Side-chain chemistry of a minibinder against integration host factor

A binder at this site on actinomycete integration host factor must cover a small hydrophobic patch while accommodating the glutamines, charged side chains and exposed loop backbone around it. The starting design is a helical minibinder of 85 residues. All structures and outcomes described here come from computation, not measurement.

Target sequence: MPPVPRLTSEQRQAALEKAKLLRQQRTALLAAVKDGVITLPGVLEQAAADPDGAAARTRVRLLLRSLPGFGPVSAQRLMDEVGISDTRRVRGLGERQRNLLVAAVER

Starting binder sequence: SSELVDELAQQMVEKLMKRPGKASPVVRLSAIKFALLQLRFQTRRELKAAGGRSSELKAMIRLYTAMIKTAERMIEEAVEAEKQQ

In silico complex, binder last:
Amino acid sequence: MPPVPRLTSEQRQAALEKAKLLRQQRTALLAAVKDGVITLPGVLEQAAADPDGAAARTRVRLLLRSLPGFGPVSAQRLMDEVGISDTRRVRGLGERQRNLLVAAVER
Amino acid sequence: SSELVDELAQQMVEKLMKRPGKASPVVRLSAIKFALLQLRFQTRRELKAAGGRSSELKAMIRLYTAMIKTAERMIEEAVEAEKQQ
Repeated sequence: MPPVPRLTSEQRQAALEKAKLLRQQRTALLAAVKDGVITLPGVLEQAAADPDGAAARTRVRLLLRSLPGFGPVSAQRLMDEVGISDTRRVRGLGERQRNLLVAAVER
Repeated sequence: SSELVDELAQQMVEKLMKRPGKASPVVRLSAIKFALLQLRFQTRRELKAAGGRSSELKAMIRLYTAMIKTAERMIEEAVEAEKQQ
């Protein structure tokens, strides 16, 4: 097995700063979703454009329950219907799953 | 011209940031960026529905893109400023 590389002090600091930025951006993103400023298709587009960004890294369950009119129960039901695991991040969705989610939300 | 669009983009993002808010500058700028991404996404959909033949919609997409880049640059600056505190 290859050895796990050790991080330098600079690499560790940069990783912590990126994690802080991603958390701040997730906060802004989910608030915008809850307020209806960003739609589910808009989040999916952001995730496609930046696979390492906050949209792409967001758990699907958390995103869905942040949508107007959705709560924990309806978000989980939709995930079960589409076949999305509880740990799935937006960047891990397939094309069919994205299409089914958008269709369900836009009904 | 691109210089005019960049100047307008800078002015518009700066004006949006003048609105009062309790969240940190990084959070507020990120919210602005996400809203602009949504607006550009919707404008791109409108352009596609118009068959790609609207100079006005194309100009709006260019403006939103410039504003997004401005917000991204300001986020980097805000992140750096937080490190100095």

The binder's second helix runs along the site, presenting Val26, Val27, Ser30, Phe34, Leu37, Gln38 and Phe41. On its third helix, Glu82 and Lys83 pair with target Lys20 and Glu17. Mutations are always in the binder. Each variant is built on and compared with the reference, meaning the best design so far.

Due to A23G and A50K, the predicted interaction is reinforced. Neither the loop position 23 nor the helical position 50 touches the target steadily, before or after, so contacts do not explain the gain. Both mutations are carried forward in the new reference.

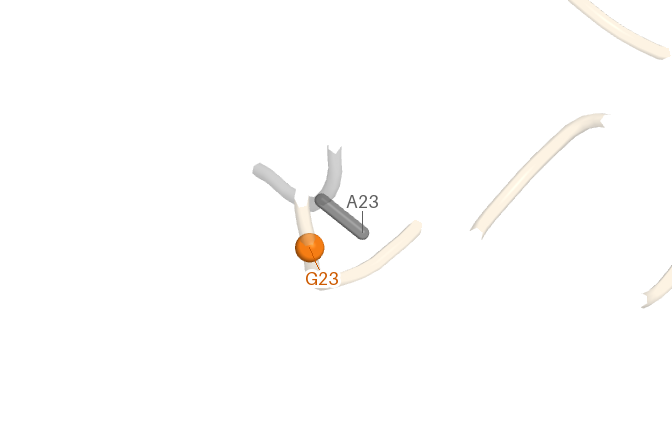
A23G, with no target residue near enough to draw; close-ups show old side chains in gray, new ones in orange and target residues in blue. The close-ups each come from a single predicted structure, whose polar contacts are dashed; the description keeps to bonds found in a majority of the models.

In the F34K/K83F variant, the modelled association is far weaker than in the reference. Binder Phe34 ordinarily rests on target Gln25, Ala28 and Leu29, while Lys83 forms a salt bridge with target Glu17. The variant cannot be placed reliably on the target, plausibly because it puts a charge on a nonpolar patch and removes an ion pair.

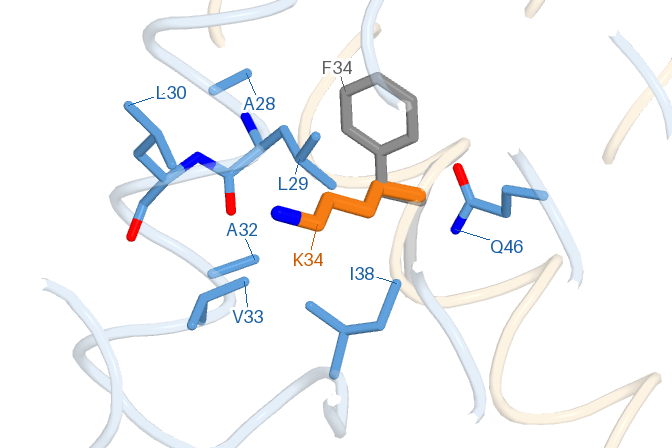
F34K laid onto the earlier design's pose, with target Ala28, Leu29 and Ile38 among the residues drawn.

Predicted binding, given F34L and Q38Y, drops sharply. Again no dependable arrangement emerges. Leucine is hydrophobic but lacks the broad face of Phe34, and tyrosine replaces the binder amide that hydrogen-bonds to target Thr39, including its backbone. Either loss could be responsible.

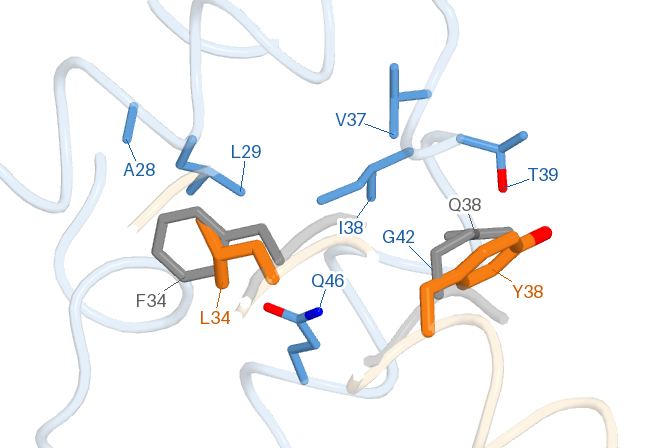
F34L and Q38Y beside target Ala28, Leu29, Ile38 and Thr39.

With Q38N and R45Q, the computed interaction is severely undermined. Binder Asn38 still lies against target Ile38 and bonds to the backbones of Val37 and Thr39, but loses the other hydrogen bond to Thr39. Binder position 45 gives up only a glancing contact with target Pro41. The shorter amide may fit the loop less well, and a new hydrogen bond from the binder's Phe34 backbone to target Gln46 does not compensate.

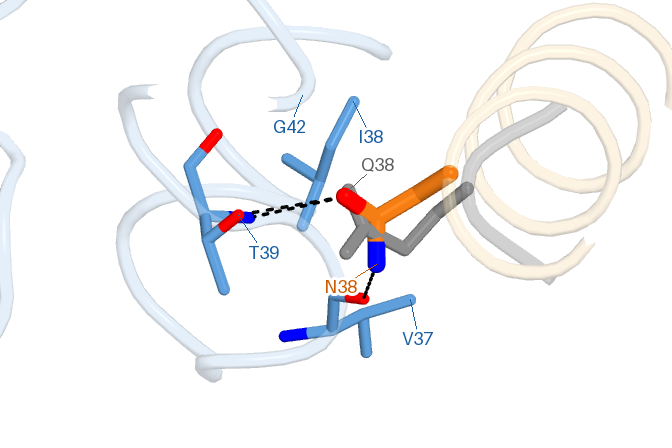
Q38N with target Val37, Ile38, Thr39 and Gly42.

The L37M/V79T variant is predicted to hold the target more weakly than the reference does. Methionine, like leucine, rests against target Gln46, and threonine, like valine, only grazes target Leu21. The contacts reveal no cause, though a more flexible side chain at 37 or a poorer nonpolar fit at 79 could contribute.

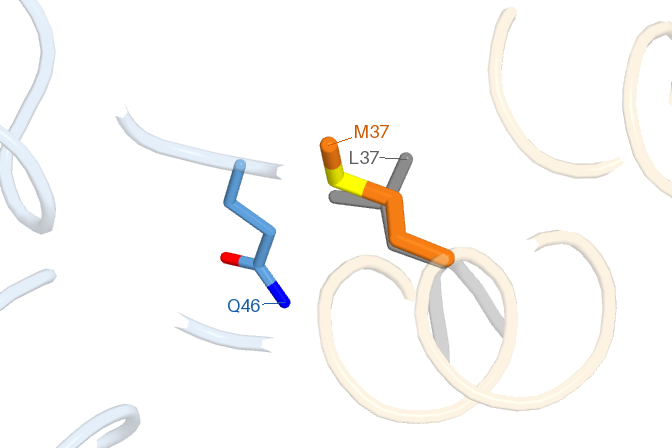
L37M beside target Gln46.

Expected binding, given S30N and L37I, falls steeply. Binder position 30 trades target Gln25 for Ala28, and Ile37 touches target Ile38 as well as Gln46. Binder Arg44 and Arg45 gain salt bridges to target Glu45 and Glu106, but binder Ser24, Val26 and Val27 all lose target Gln24. This suggests that the helix shifts, and that the new ion pairs cannot replace its original seating.

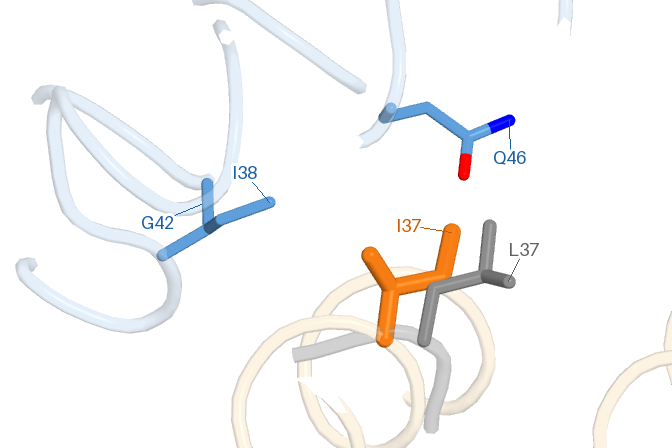
L37I with target Ile38, Gly42 and Gln46.

Due to I75L and K83E, the modelled interaction is greatly weakened. Binder position 75 merely loses a faint contact with target Leu21 while still brushing Gln25. At 83, the salt bridge to target Glu17 gives way to two neighboring negative charges, making repulsion the likelier explanation.

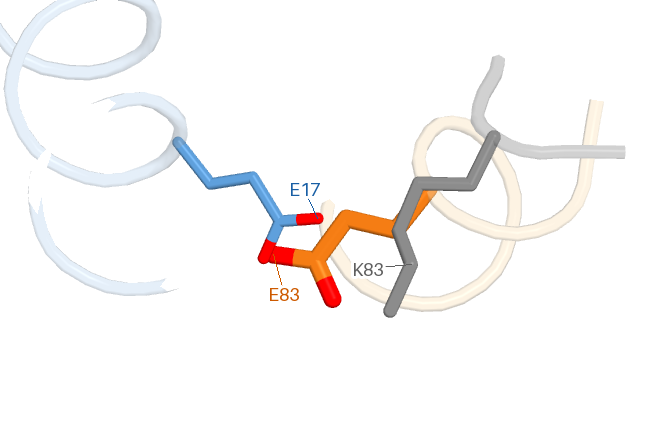
K83E beside target Glu17.

In the Q38D/E72K variant, predicted binding is much weaker than in the reference. Binder Asp38 keeps the packing on target Ile38 and the hydrogen bonds to Thr39, while position 72 has no steady contact in either form. Hydrogen bonds even appear from the binder's Phe34 backbone to target Gln46 and from Glu82 to target Gln24. Contacts therefore do not account for the loss, although partly burying a carboxylate may be costly.

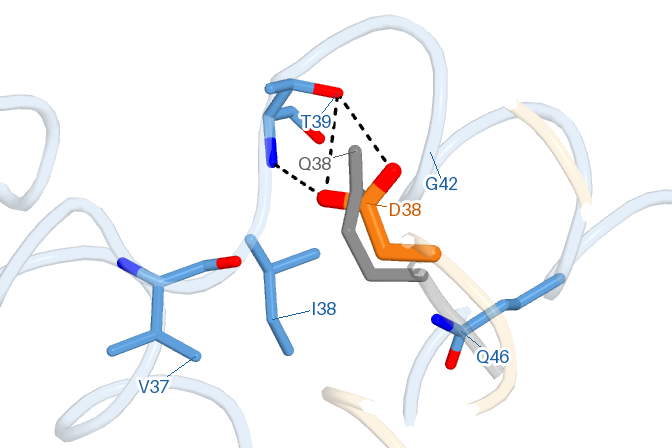
Q38D with target Val37, Ile38, Thr39, Gly42 and Gln46.

Computed binding, given F34L and L37Y, drops heavily. The model finds no trustworthy placement once the ring over target Ala28 and Leu29 is removed and a bulkier residue replaces the leucine facing target Gln46. F34L has now accompanied this result with two different partners, which implicates it without isolating it.

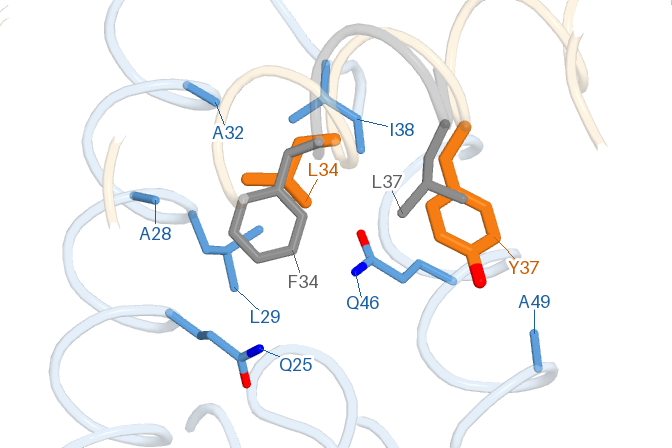
F34L and L37Y with target Gln25, Ala28, Leu29, Ile38 and Gln46.

With V27Y and F41H, the predicted interaction is undermined. Binder Tyr27 leaves target Gln24 for Thr27 and Ala28, and Phe34 picks up target Gln46. Binder His41 preserves the packing on target Pro41, Gly42 and Glu45 and adds a hydrogen bond to Glu45. That bond apparently cannot offset the altered fit at 27, the more polar ring at 41, or both.

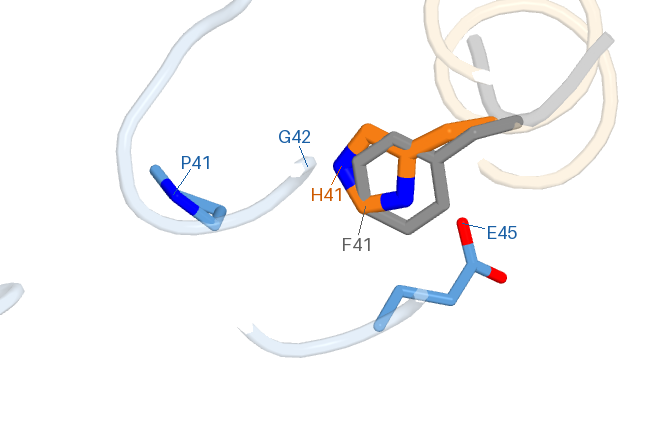
F41H with target Pro41, Gly42 and Glu45.

The V27I/M60K variant is modelled as binding far more strongly than the reference. Isoleucine meets target Gln24 just as valine does, and its extra carbon may fill the space more snugly. Binder position 60 stays out of steady contact, so any effect there is presumably indirect. The credit cannot be divided, and both mutations join the reference.

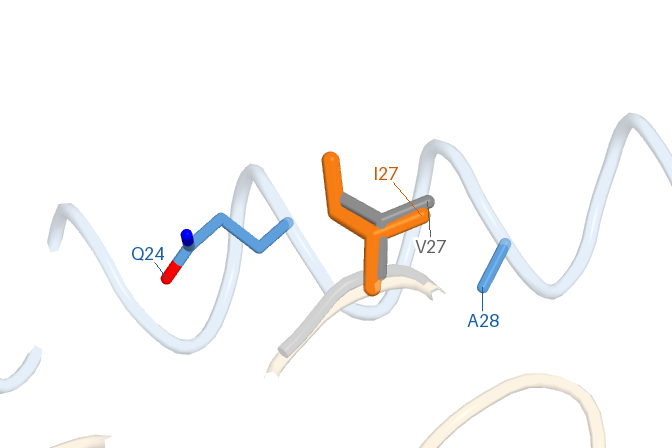
V27I with target Gln24 and Ala28.

Predicted binding, given Q38N and F41Y, declines sharply. Binder Tyr41 retains the packing on target Pro41, Gly42 and Glu45. Binder Asn38 still touches target Ile38 but abandons Thr39 and bonds to the Val37 backbone instead. As with the earlier asparagine, the reach of glutamine seems to be missed.

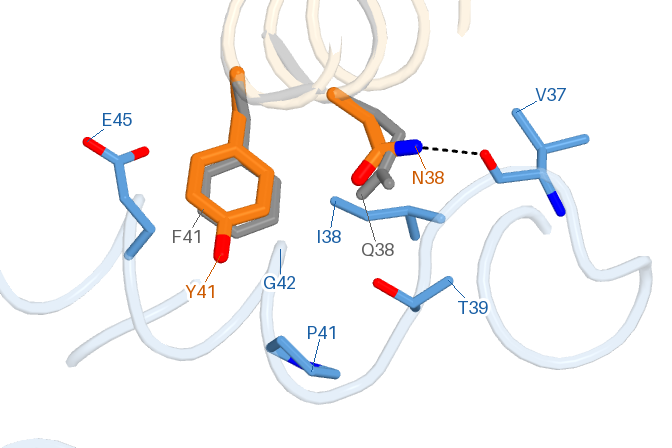
Q38N and F41Y with target Val37, Ile38, Thr39, Pro41, Gly42 and Glu45.

Under S24G and E82R, the computed interaction is essentially undisturbed. Glycine forfeits the binder serine's hydrogen bond to target Gln24. Binder Arg82 replaces the salt bridge to target Lys20 with one to Glu17 and bonds to Gln24, although it lies against the like-charged Lys20. These gains and losses may cancel. The reference is retained.

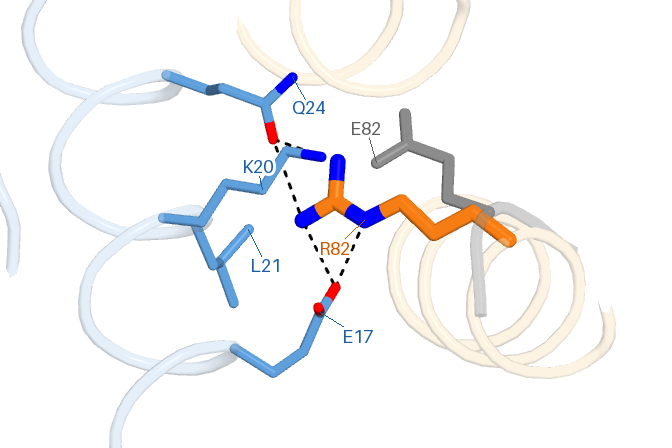
E82R with target Glu17, Lys20, Leu21 and Gln24.

In the L37Q/V79T variant, the predicted association is weaker than in the reference. Binder Gln37 still packs against target Gln46, and Thr79 remains at the fringe of target Leu21. Both mutations add polarity without gaining a hydrogen bond to the target. Because V79T also accompanies the earlier L37M, it could underlie both declines.

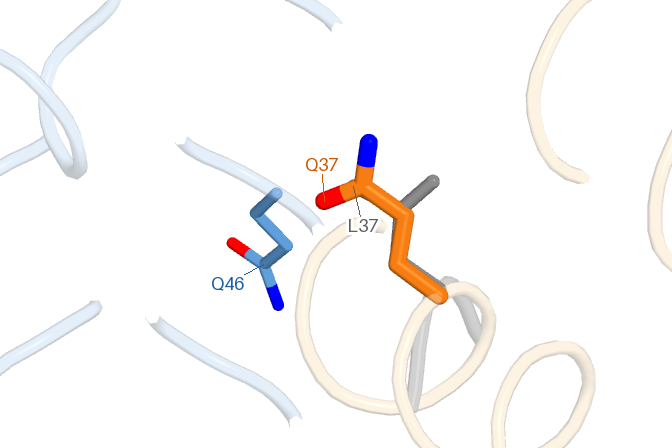
L37Q beside target Gln46.

Modelled binding, given F41R and E82F, drops. Binder Arg41 gains a salt bridge to target Glu45 and keeps Pro41 but no longer covers Gly42. Binder Phe82 only skims target Lys20, with which glutamate forms an ion pair. Exchanging one salt bridge for another apparently does not repay the lost aromatic packing.

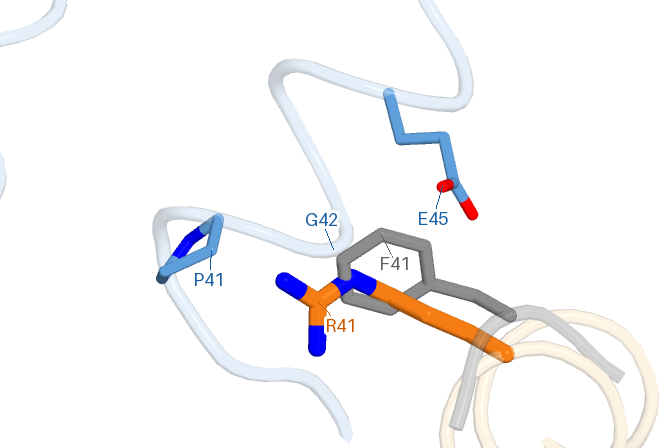
F41R with target Pro41, Gly42 and Glu45.

Due to Q38K and R45Y, the predicted interaction is badly undermined. No reliable binding geometry remains. Binder Arg45 has only a marginal contact with target Pro41, so suspicion falls mainly on position 38, where lysine adds a charge and cannot both donate and accept hydrogen bonds as glutamine can.

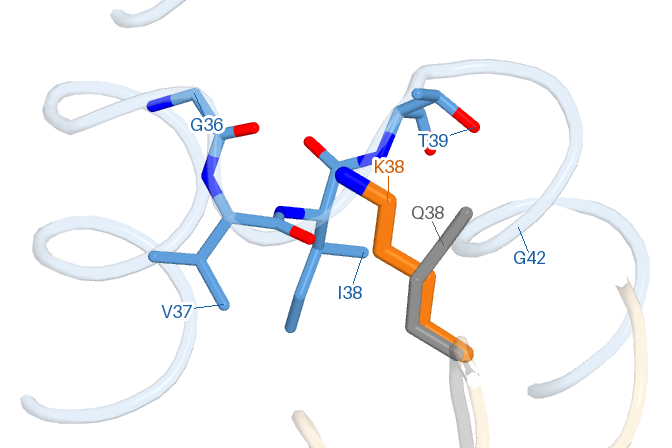
Q38K laid onto the earlier design's pose, with target Gly36, Val37, Ile38, Thr39 and Gly42.

In the I27V/S30T variant, computed binding is far weaker than in the reference. The restored valine still touches target Gln24, while binder Thr30 contacts Ala28 in addition to Gln25. Binder Phe34 loses target Gln25 and gains Gln46, and Val79 settles onto target Leu21. Extra bulk at 30 may displace the helix, as suspected for asparagine, but giving up Ile27 could matter as well.

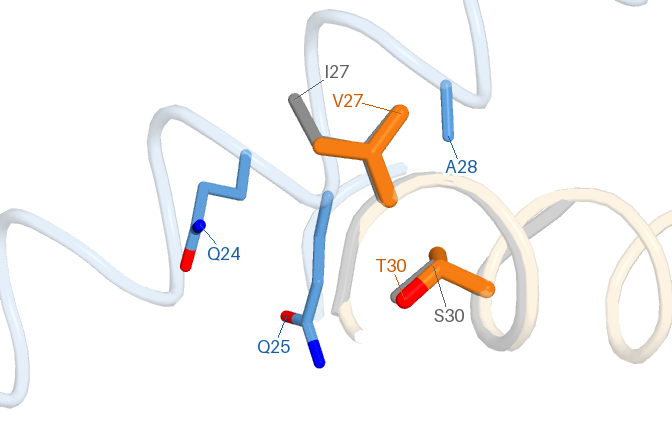
S30T and I27V with target Gln24, Gln25 and Ala28.

The best design overall carries A23G, V27I, A50K and M60K. It is predicted to bind far better than the starting design, with a confidently modelled interface.

Final binder sequence: SSELVDELAQQMVEKLMKRPGKGSPVIRLSAIKFALLQLRFQTRRELKAKGGRSSELKAKIRLYTAMIKTAERMIEEAVEAEKQQ

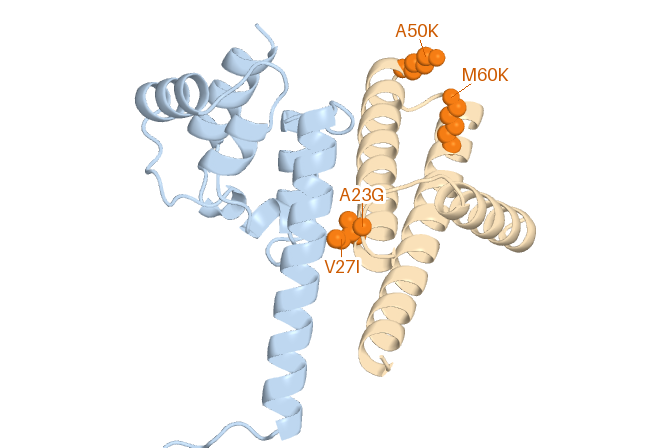
The final complex, with the target in pale blue, the binder in pale orange and side chains that differ from the start as orange spheres.

Since mutations come in pairs, preferences at single positions remain inferences. The predictions favor a binder with phenylalanine at 34, covering target Gln25, Ala28, Leu29 and Ile38, and glutamine at 38, hydrogen-bonding to target Thr39. Every variant altering either fares far worse. Around this center they favor isoleucine at 27 against target Gln24, a small serine at 30 against Gln25, leucine at 37 against Gln46, and phenylalanine at 41 over Pro41, Gly42 and Glu45. On the third helix they favor a positive residue at 83 facing target Glu17, whereas position 82 appears to accept either charge when it finds a partner. They disfavor an acid at 83, extra bulk at 30, threonine at 79, and trading established packing for additional polar contacts.